Design review of an antibody Fv against Shufflon protein B

The target is Shufflon protein B from Enterobacteriaceae, possibly a single domain of it: MSLFEMVAGNDACGKYIYSKAYCPTGKLLVSGGYILSKWTGGSGWNSPDLSMPSASENAWQIYTGGGVTGGTCMRSIAWCAKN

The starting Fv, with residues numbered sequentially along each chain: VH: EVQLVQSGAEVKKPGASVKVSCKASGYTIKFYATYWVRQAPGQGLEWIGEIPAYLNKKNFNEKFKSRATLTVDTSTSTAYLELSSLRSEDTAVYYCARASNETYWGQGTLVTVSS VL: DIQMTQSPSSLSASVGDRVTITCKASQNIYESVAWFQQKPGKAPKGLIYSAKNLYSGVPSRFSGSGSGTDFTLTISSLQPEDFATYYCQQSDDLTTTFGQGTKVEIK

All structures and binding changes described here are computed predictions, not measurements.

In round 1, heavy p.Glu50Asn in CDR-H2 is predicted to bind far worse than the starting design, which remains the baseline. The glutamate forms a salt bridge with target Lys15, and both hydrogen bonds to and rests against target Tyr16. The asparagine variant cannot be placed reliably on the target, so its contacts are unknown. A shorter, neutral side chain probably cannot serve both residues.

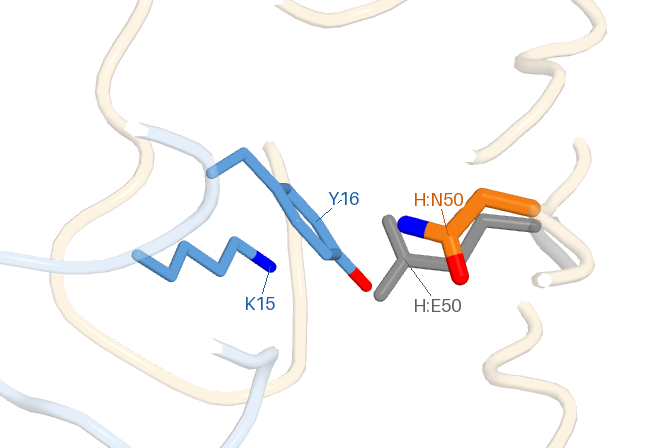
Heavy p.Glu50Asn is laid onto the earlier design's pose, with the old side chain gray, the new one orange, and target Lys15 and Tyr16 blue. These views use one predicted model apiece and draw its polar contacts as dashes; the text follows the consensus of the predictions, so the two can differ.

Round 2 tries heavy p.Ala33Gly in CDR-H1, and the predicted effect is strongly negative. Alanine lies against target Tyr16 while its backbone hydrogen bonds to target Tyr63. With glycine, no dependable binding arrangement emerges. Removing the methyl group may both open a gap and loosen the backbone that makes this bond. The baseline keeps alanine.

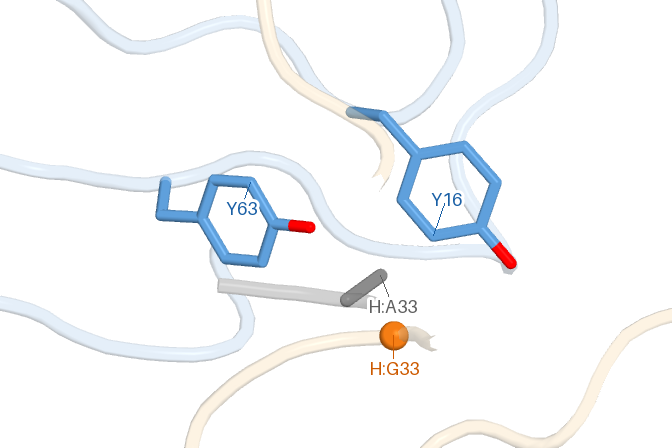
Heavy p.Ala33Gly is shown with target Tyr16 and Tyr63.

Round 3 combines heavy p.Ser100Leu and heavy p.Asn101His in CDR-H3, a pair predicted to destabilize the complex severely. In the baseline, the serine only grazes target Tyr16, whereas the asparagine leans on target Ile17 and hydrogen bonds to the backbone of target Tyr18. The variant's position is too uncertain to read contacts from. Crowding by leucine or loss of the amide's hydrogen bond could be responsible, and neither mutation is kept.

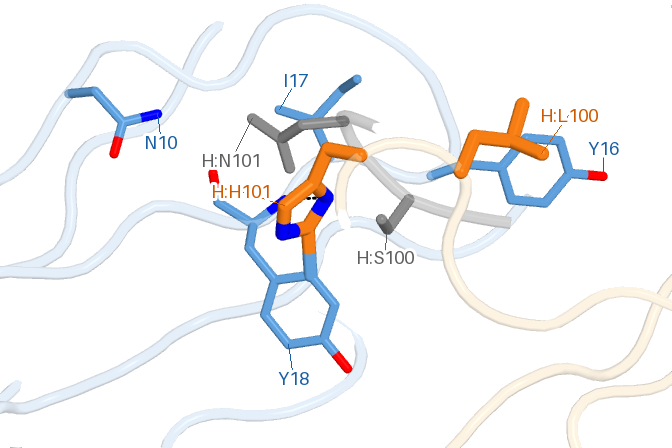
Heavy p.Ser100Leu and p.Asn101His appear beside target Asn10, Tyr16, Ile17 and Tyr18.

With heavy p.Pro52Phe in CDR-H2, the round 4 variant is predicted to bind far better. Proline hardly reaches target Tyr16 and Asp49, but phenylalanine packs against target Asp49 and Tyr63. Nearby, heavy Lys57 gains a salt bridge to target Asp49, while heavy Ala53 and Tyr54 lose their contacts with target Tyr63 and Leu50, respectively. The broad ring likely fills space that proline leaves empty, and removing proline's backbone constraint may also let the loop settle differently. This variant becomes the baseline.

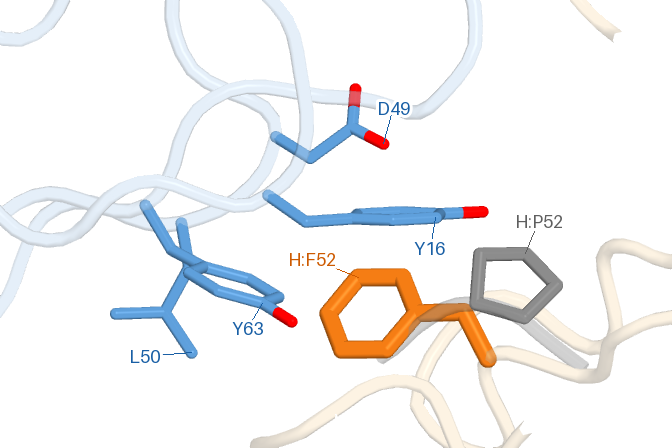
Heavy p.Pro52Phe is drawn with target Tyr16, Asp49, Leu50 and Tyr63.

Round 5 makes light p.Asp93Glu in CDR-L3, and the predicted effect is neutral. Both residues hydrogen bond to target Lys15 through their backbone, which probably explains why lengthening the acidic side chain matters so little. Aspartate stays.

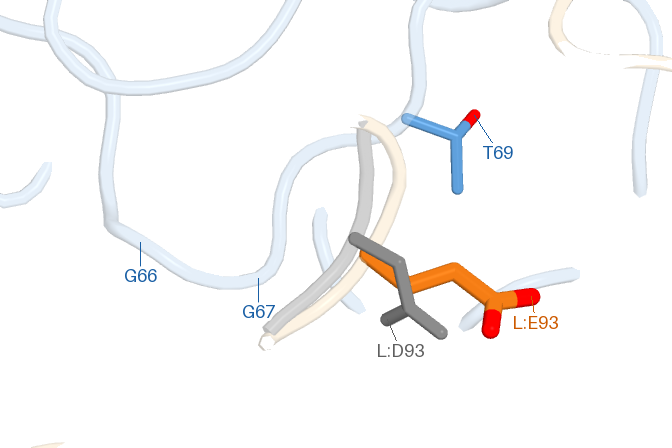
Light p.Asp93Glu is shown near target Gly66, Gly67 and Thr69.

Heavy p.Phe52Tyr, in round 6, is predicted to bind about as well as the baseline. Tyrosine covers target Asp49 and Tyr63 just as phenylalanine does. Elsewhere, heavy Tyr35 comes into contact with target Tyr16, and light Leu94 parts from target Gly67. The shared ring seems to be what counts, with no evident benefit from the hydroxyl, and phenylalanine is retained.

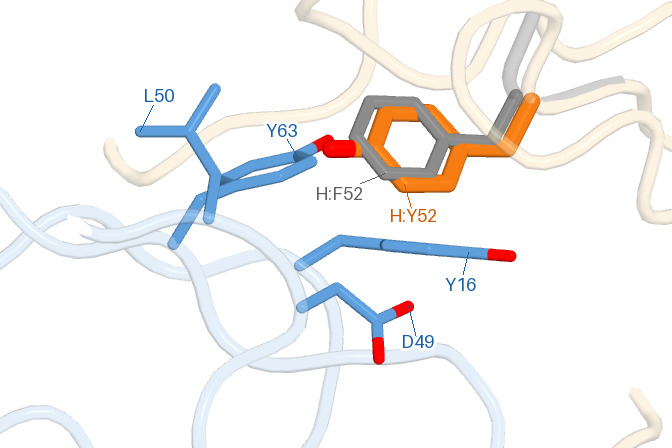
Heavy p.Phe52Tyr appears with target Tyr16, Asp49, Leu50 and Tyr63.

Round 7 introduces heavy p.Ala33Val, which is predicted to stabilize the complex. Valine preserves the packing on target Tyr16 and the backbone hydrogen bond to target Tyr63, and now also packs against target Tyr63 and Gly65. Around it, heavy Tyr35 meets target Tyr16, heavy Phe52 reaches target Leu50, and heavy Asn101 forms a backbone-to-backbone hydrogen bond with target Tyr16. Light Asp92 and Leu94 give up contacts with target Thr69 and Gly67, respectively. The progression from glycine through alanine to valine suggests a small nonpolar hollow that benefits from being filled. Valine joins the baseline.

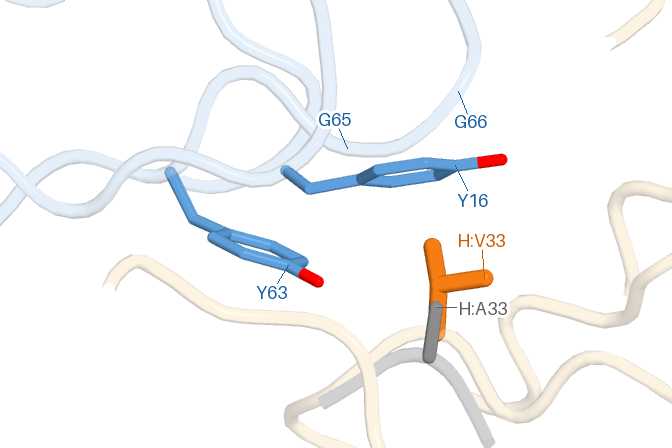
Heavy p.Ala33Val is shown among target Tyr16, Tyr63, Gly65 and Gly66.

Round 8 pairs heavy p.Tyr32Arg in CDR-H1 with light p.Asp93Phe, and the result is predicted to bind worse. Arginine keeps the tyrosine's contact with target Tyr18, adds a hydrogen bond to it and reaches target Tyr63, but it brings a positive charge close to target Lys20. Phenylalanine lies against target Gly44, Gly67 and Thr69 without the aspartate's backbone bond to target Lys15. Light Ser91 also loses its backbone bond to that lysine, and light Asp92 its bonds to target Gly70 and Gly71. Charge repulsion, a disturbed CDR-L3 or both may outweigh the added packing. The pair is dropped.

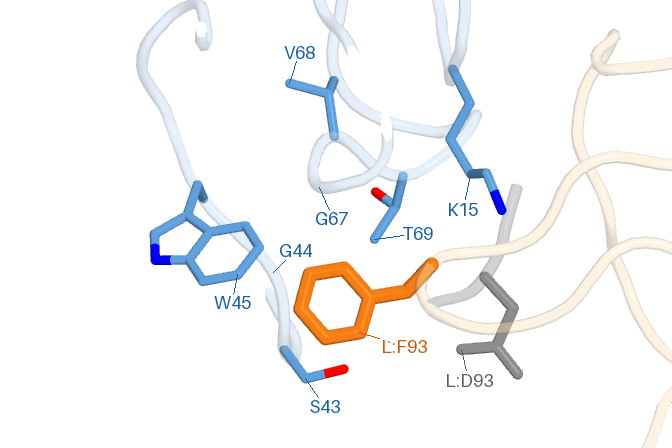
Light p.Asp93Phe is drawn with target residues including Lys15, Gly44, Gly67 and Thr69.

Round 9 pairs light p.Ser32Ile in CDR-L1 with light p.Ser91Thr in CDR-L3, and the predicted effect is positive. Where light Ser32 only brushes target Cys13 and Gly14, isoleucine packs against both and against target Gly71. Threonine keeps the backbone bond to target Lys15 and the contact with target Tyr16, though it no longer packs on the lysine. Glycines leave their backbone accessible, so a larger nonpolar side chain plausibly fits well over this patch. Neither mutation is tested alone, so the gain belongs to the pair, and both enter the baseline.

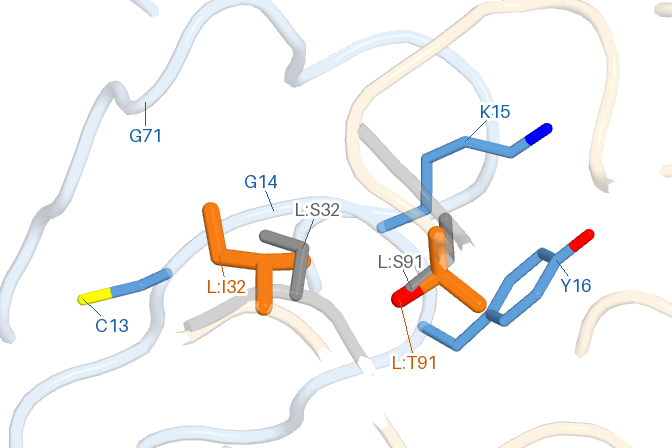
Light p.Ser32Ile and p.Ser91Thr appear with target Cys13, Gly14, Lys15, Tyr16 and Gly71.

In round 10, heavy p.Leu55Asp in CDR-H2 and heavy p.Ser100Lys together are predicted to bind far worse. Leucine rests on target Asp49, so aspartate puts one negative charge next to another, and the salt bridge from heavy Lys57 to that residue disappears. The new lysine packs on target Tyr18, which serine scarcely touches. Repulsion is a plausible cause, but a cost from the longer side chain at heavy position 100 cannot be excluded. The baseline is unchanged.

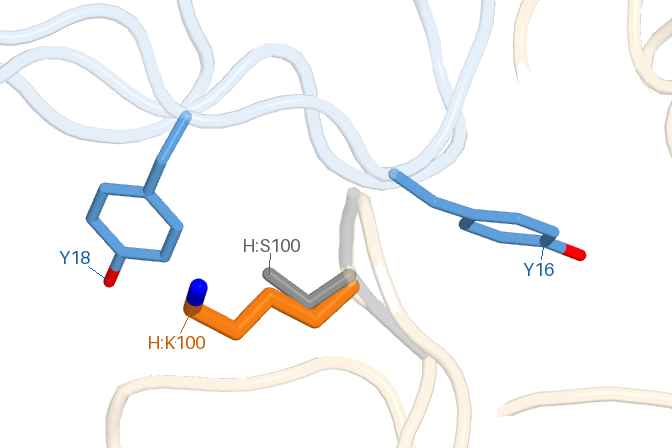
Heavy p.Ser100Lys is shown beside target Tyr16 and Tyr18.

Round 11 tests heavy p.Tyr32Phe, which leaves predicted binding about the same. Either ring packs against target Tyr18, so the hydroxyl appears dispensable. The baseline keeps tyrosine.

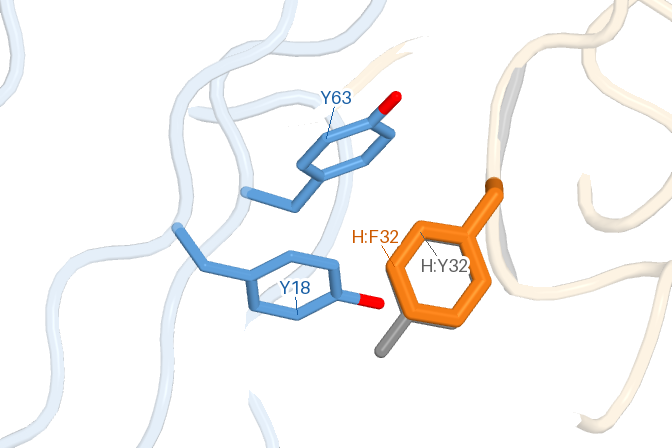
Heavy p.Tyr32Phe is drawn with target Tyr18 and Tyr63.

For heavy p.Phe31Leu in CDR-H1, the mutation in round 12, the predicted effect is negligible. Leucine maintains the backbone hydrogen bond to target Tyr18 but lacks the ring's contacts with target Leu50 and Met52, and heavy Lys57 comes away from target Trp45. These packing contacts apparently contribute little. Phenylalanine remains in place.

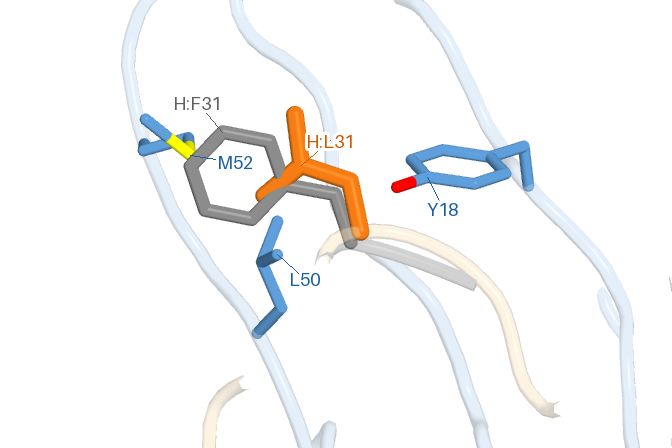
Heavy p.Phe31Leu appears with target Tyr18, Leu50 and Met52.

Round 13 brings together heavy p.Ala99Leu in CDR-H3 and light p.Asp92Tyr in CDR-L3, which are predicted to destabilize the complex. Alanine sits against target Tyr16 and makes a backbone hydrogen bond to target Tyr63, yet the larger leucine hardly meets either, as though it does not fit. Tyrosine keeps the aspartate's packing and backbone bond with target Gly70, but not its side-chain bonds to the backbone of target Gly70 and Gly71. Heavy Ser100 gains a bond to the backbone of target Tyr16, while heavy Asn101 loses its own and packs on target Tyr18. Heavy Lys57 and Asn59 let go of target Trp45 and Gly66, respectively. Either mutation could account for the decline, and neither is carried forward.

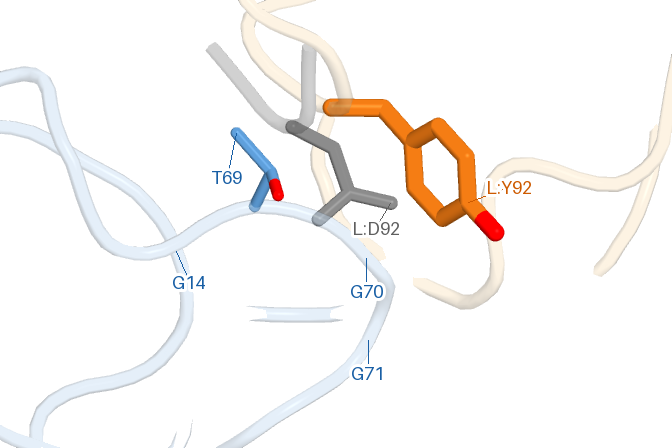
Light p.Asp92Tyr is shown with target Gly14, Thr69, Gly70 and Gly71.

In round 14, heavy p.Lys57Ala in CDR-H2 is predicted to bind much like the baseline, which keeps lysine. Alanine makes no consistent target contact, so both the packing on target Trp45 and the salt bridge to target Asp49 are gone. The bridge may only just repay the cost of drawing its charges out of water. This suggests that the bridge alone explains neither the gain in round 4 nor the loss in round 10.

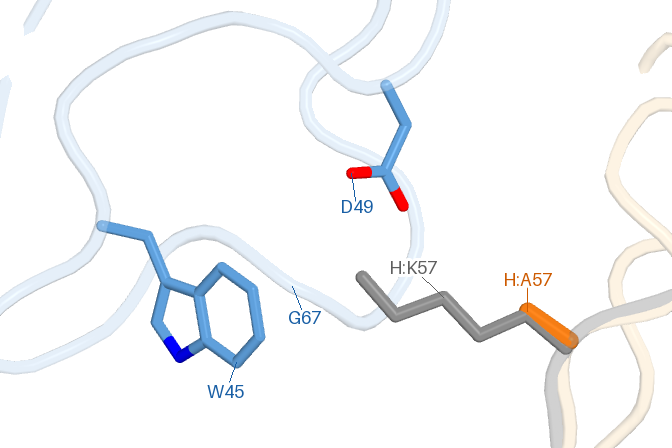
Heavy p.Lys57Ala is drawn near target Trp45, Asp49 and Gly67.

Round 15 makes light p.Thr96Lys in CDR-L3, with a strongly negative predicted effect. Threonine hydrogen bonds to both target Lys15 and Tyr16, whereas lysine packs against both but bonds only to the tyrosine. Heavy Glu50 loses its salt bridge to target Lys15, the backbone bond from light Thr91 to that residue is rearranged, and heavy Asn59 loses its bond to target Gly66. New contacts from light Tyr49 to target Ile17 and from light Ser50 to target Cys13 do not compensate. A long, positive side chain here probably disrupts the pairing around target Lys15, in keeping with round 1. Threonine stays.

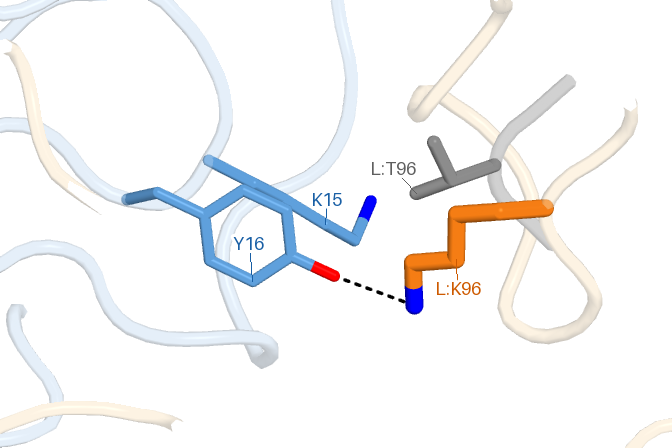
Light p.Thr96Lys appears beside target Lys15 and Tyr16.

Heavy p.Ser100Ile and light p.Asp92Trp, combined in round 16, are predicted to bind far worse. Isoleucine packs on target Tyr18, where serine makes only glancing contact. Tryptophan holds on to target Gly70 through packing and its backbone, but lacks the aspartate's side-chain bonds to target Gly70 and Gly71. Light Tyr30 also lifts off those glycines, and light Thr96 loses its bond to target Lys15. The bulky ring may unsettle the light chain's fit, although the isoleucine's share is unknown. Neither mutation is kept.

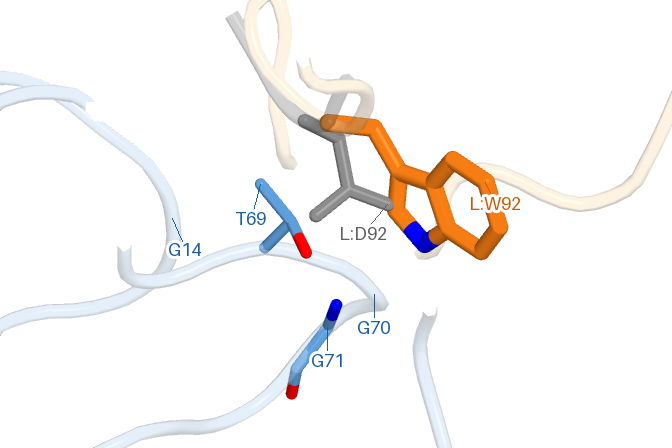
Light p.Asp92Trp is shown with target Gly14, Thr69, Gly70 and Gly71.

The best design overall is the baseline from round 9, carrying heavy p.Ala33Val and p.Pro52Phe with light p.Ser32Ile and p.Ser91Thr. It is predicted to bind far better than the starting design, and its interface is modelled with confidence.

Its sequence is: VH: EVQLVQSGAEVKKPGASVKVSCKASGYTIKFYVTYWVRQAPGQGLEWIGEIFAYLNKKNFNEKFKSRATLTVDTSTSTAYLELSSLRSEDTAVYYCARASNETYWGQGTLVTVSS VL: DIQMTQSPSSLSASVGDRVTITCKASQNIYEIVAWFQQKPGKAPKGLIYSAKNLYSGVPSRFSGSGSGTDFTLTISSLQPEDFATYYCQQTDDLTTTFGQGTKVEIK

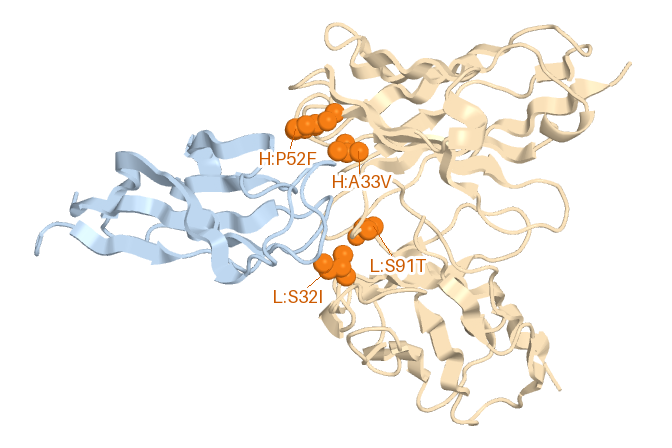
The whole final complex shows the target in pale blue and the binder in pale orange, with side chains that differ from the start as orange spheres.

The predictions favor a binder that closely surrounds target Lys15, Tyr16 and Tyr63. For the lysine, that means an acidic partner at heavy position 50, a small hydrogen-bonding residue such as threonine at light position 96, and intact backbone bonds from CDR-L3. For the tyrosines, it means valine in preference to alanine or glycine at heavy position 33, and an aromatic ring, phenylalanine or tyrosine, at heavy position 52.

Evidence from paired mutations is less direct. It favors light Ile32 with Thr91, light Asp92 bonding to the backbone of target Gly70 and Gly71, nonpolar heavy Leu55 beside target Asp49, and the compact CDR-H3 run of heavy Ala99, Ser100 and Asn101. There is more freedom at heavy positions 31, 32 and 57 and light position 93, where leucine, phenylalanine, alanine and glutamate, respectively, leave predicted binding about the same.

The predictions argue against a positive charge beside target Lys15 and, more tentatively, against like charges near target Asp49 or Lys20. Every variant with a larger residue at heavy position 99 or 100, or an aromatic ring at light position 92 or 93, is also predicted to bind worse, though each carries a second mutation. Added bulk appears to pay when it fills a gap while leaving the central hydrogen bonds and the salt bridge to target Lys15 in place.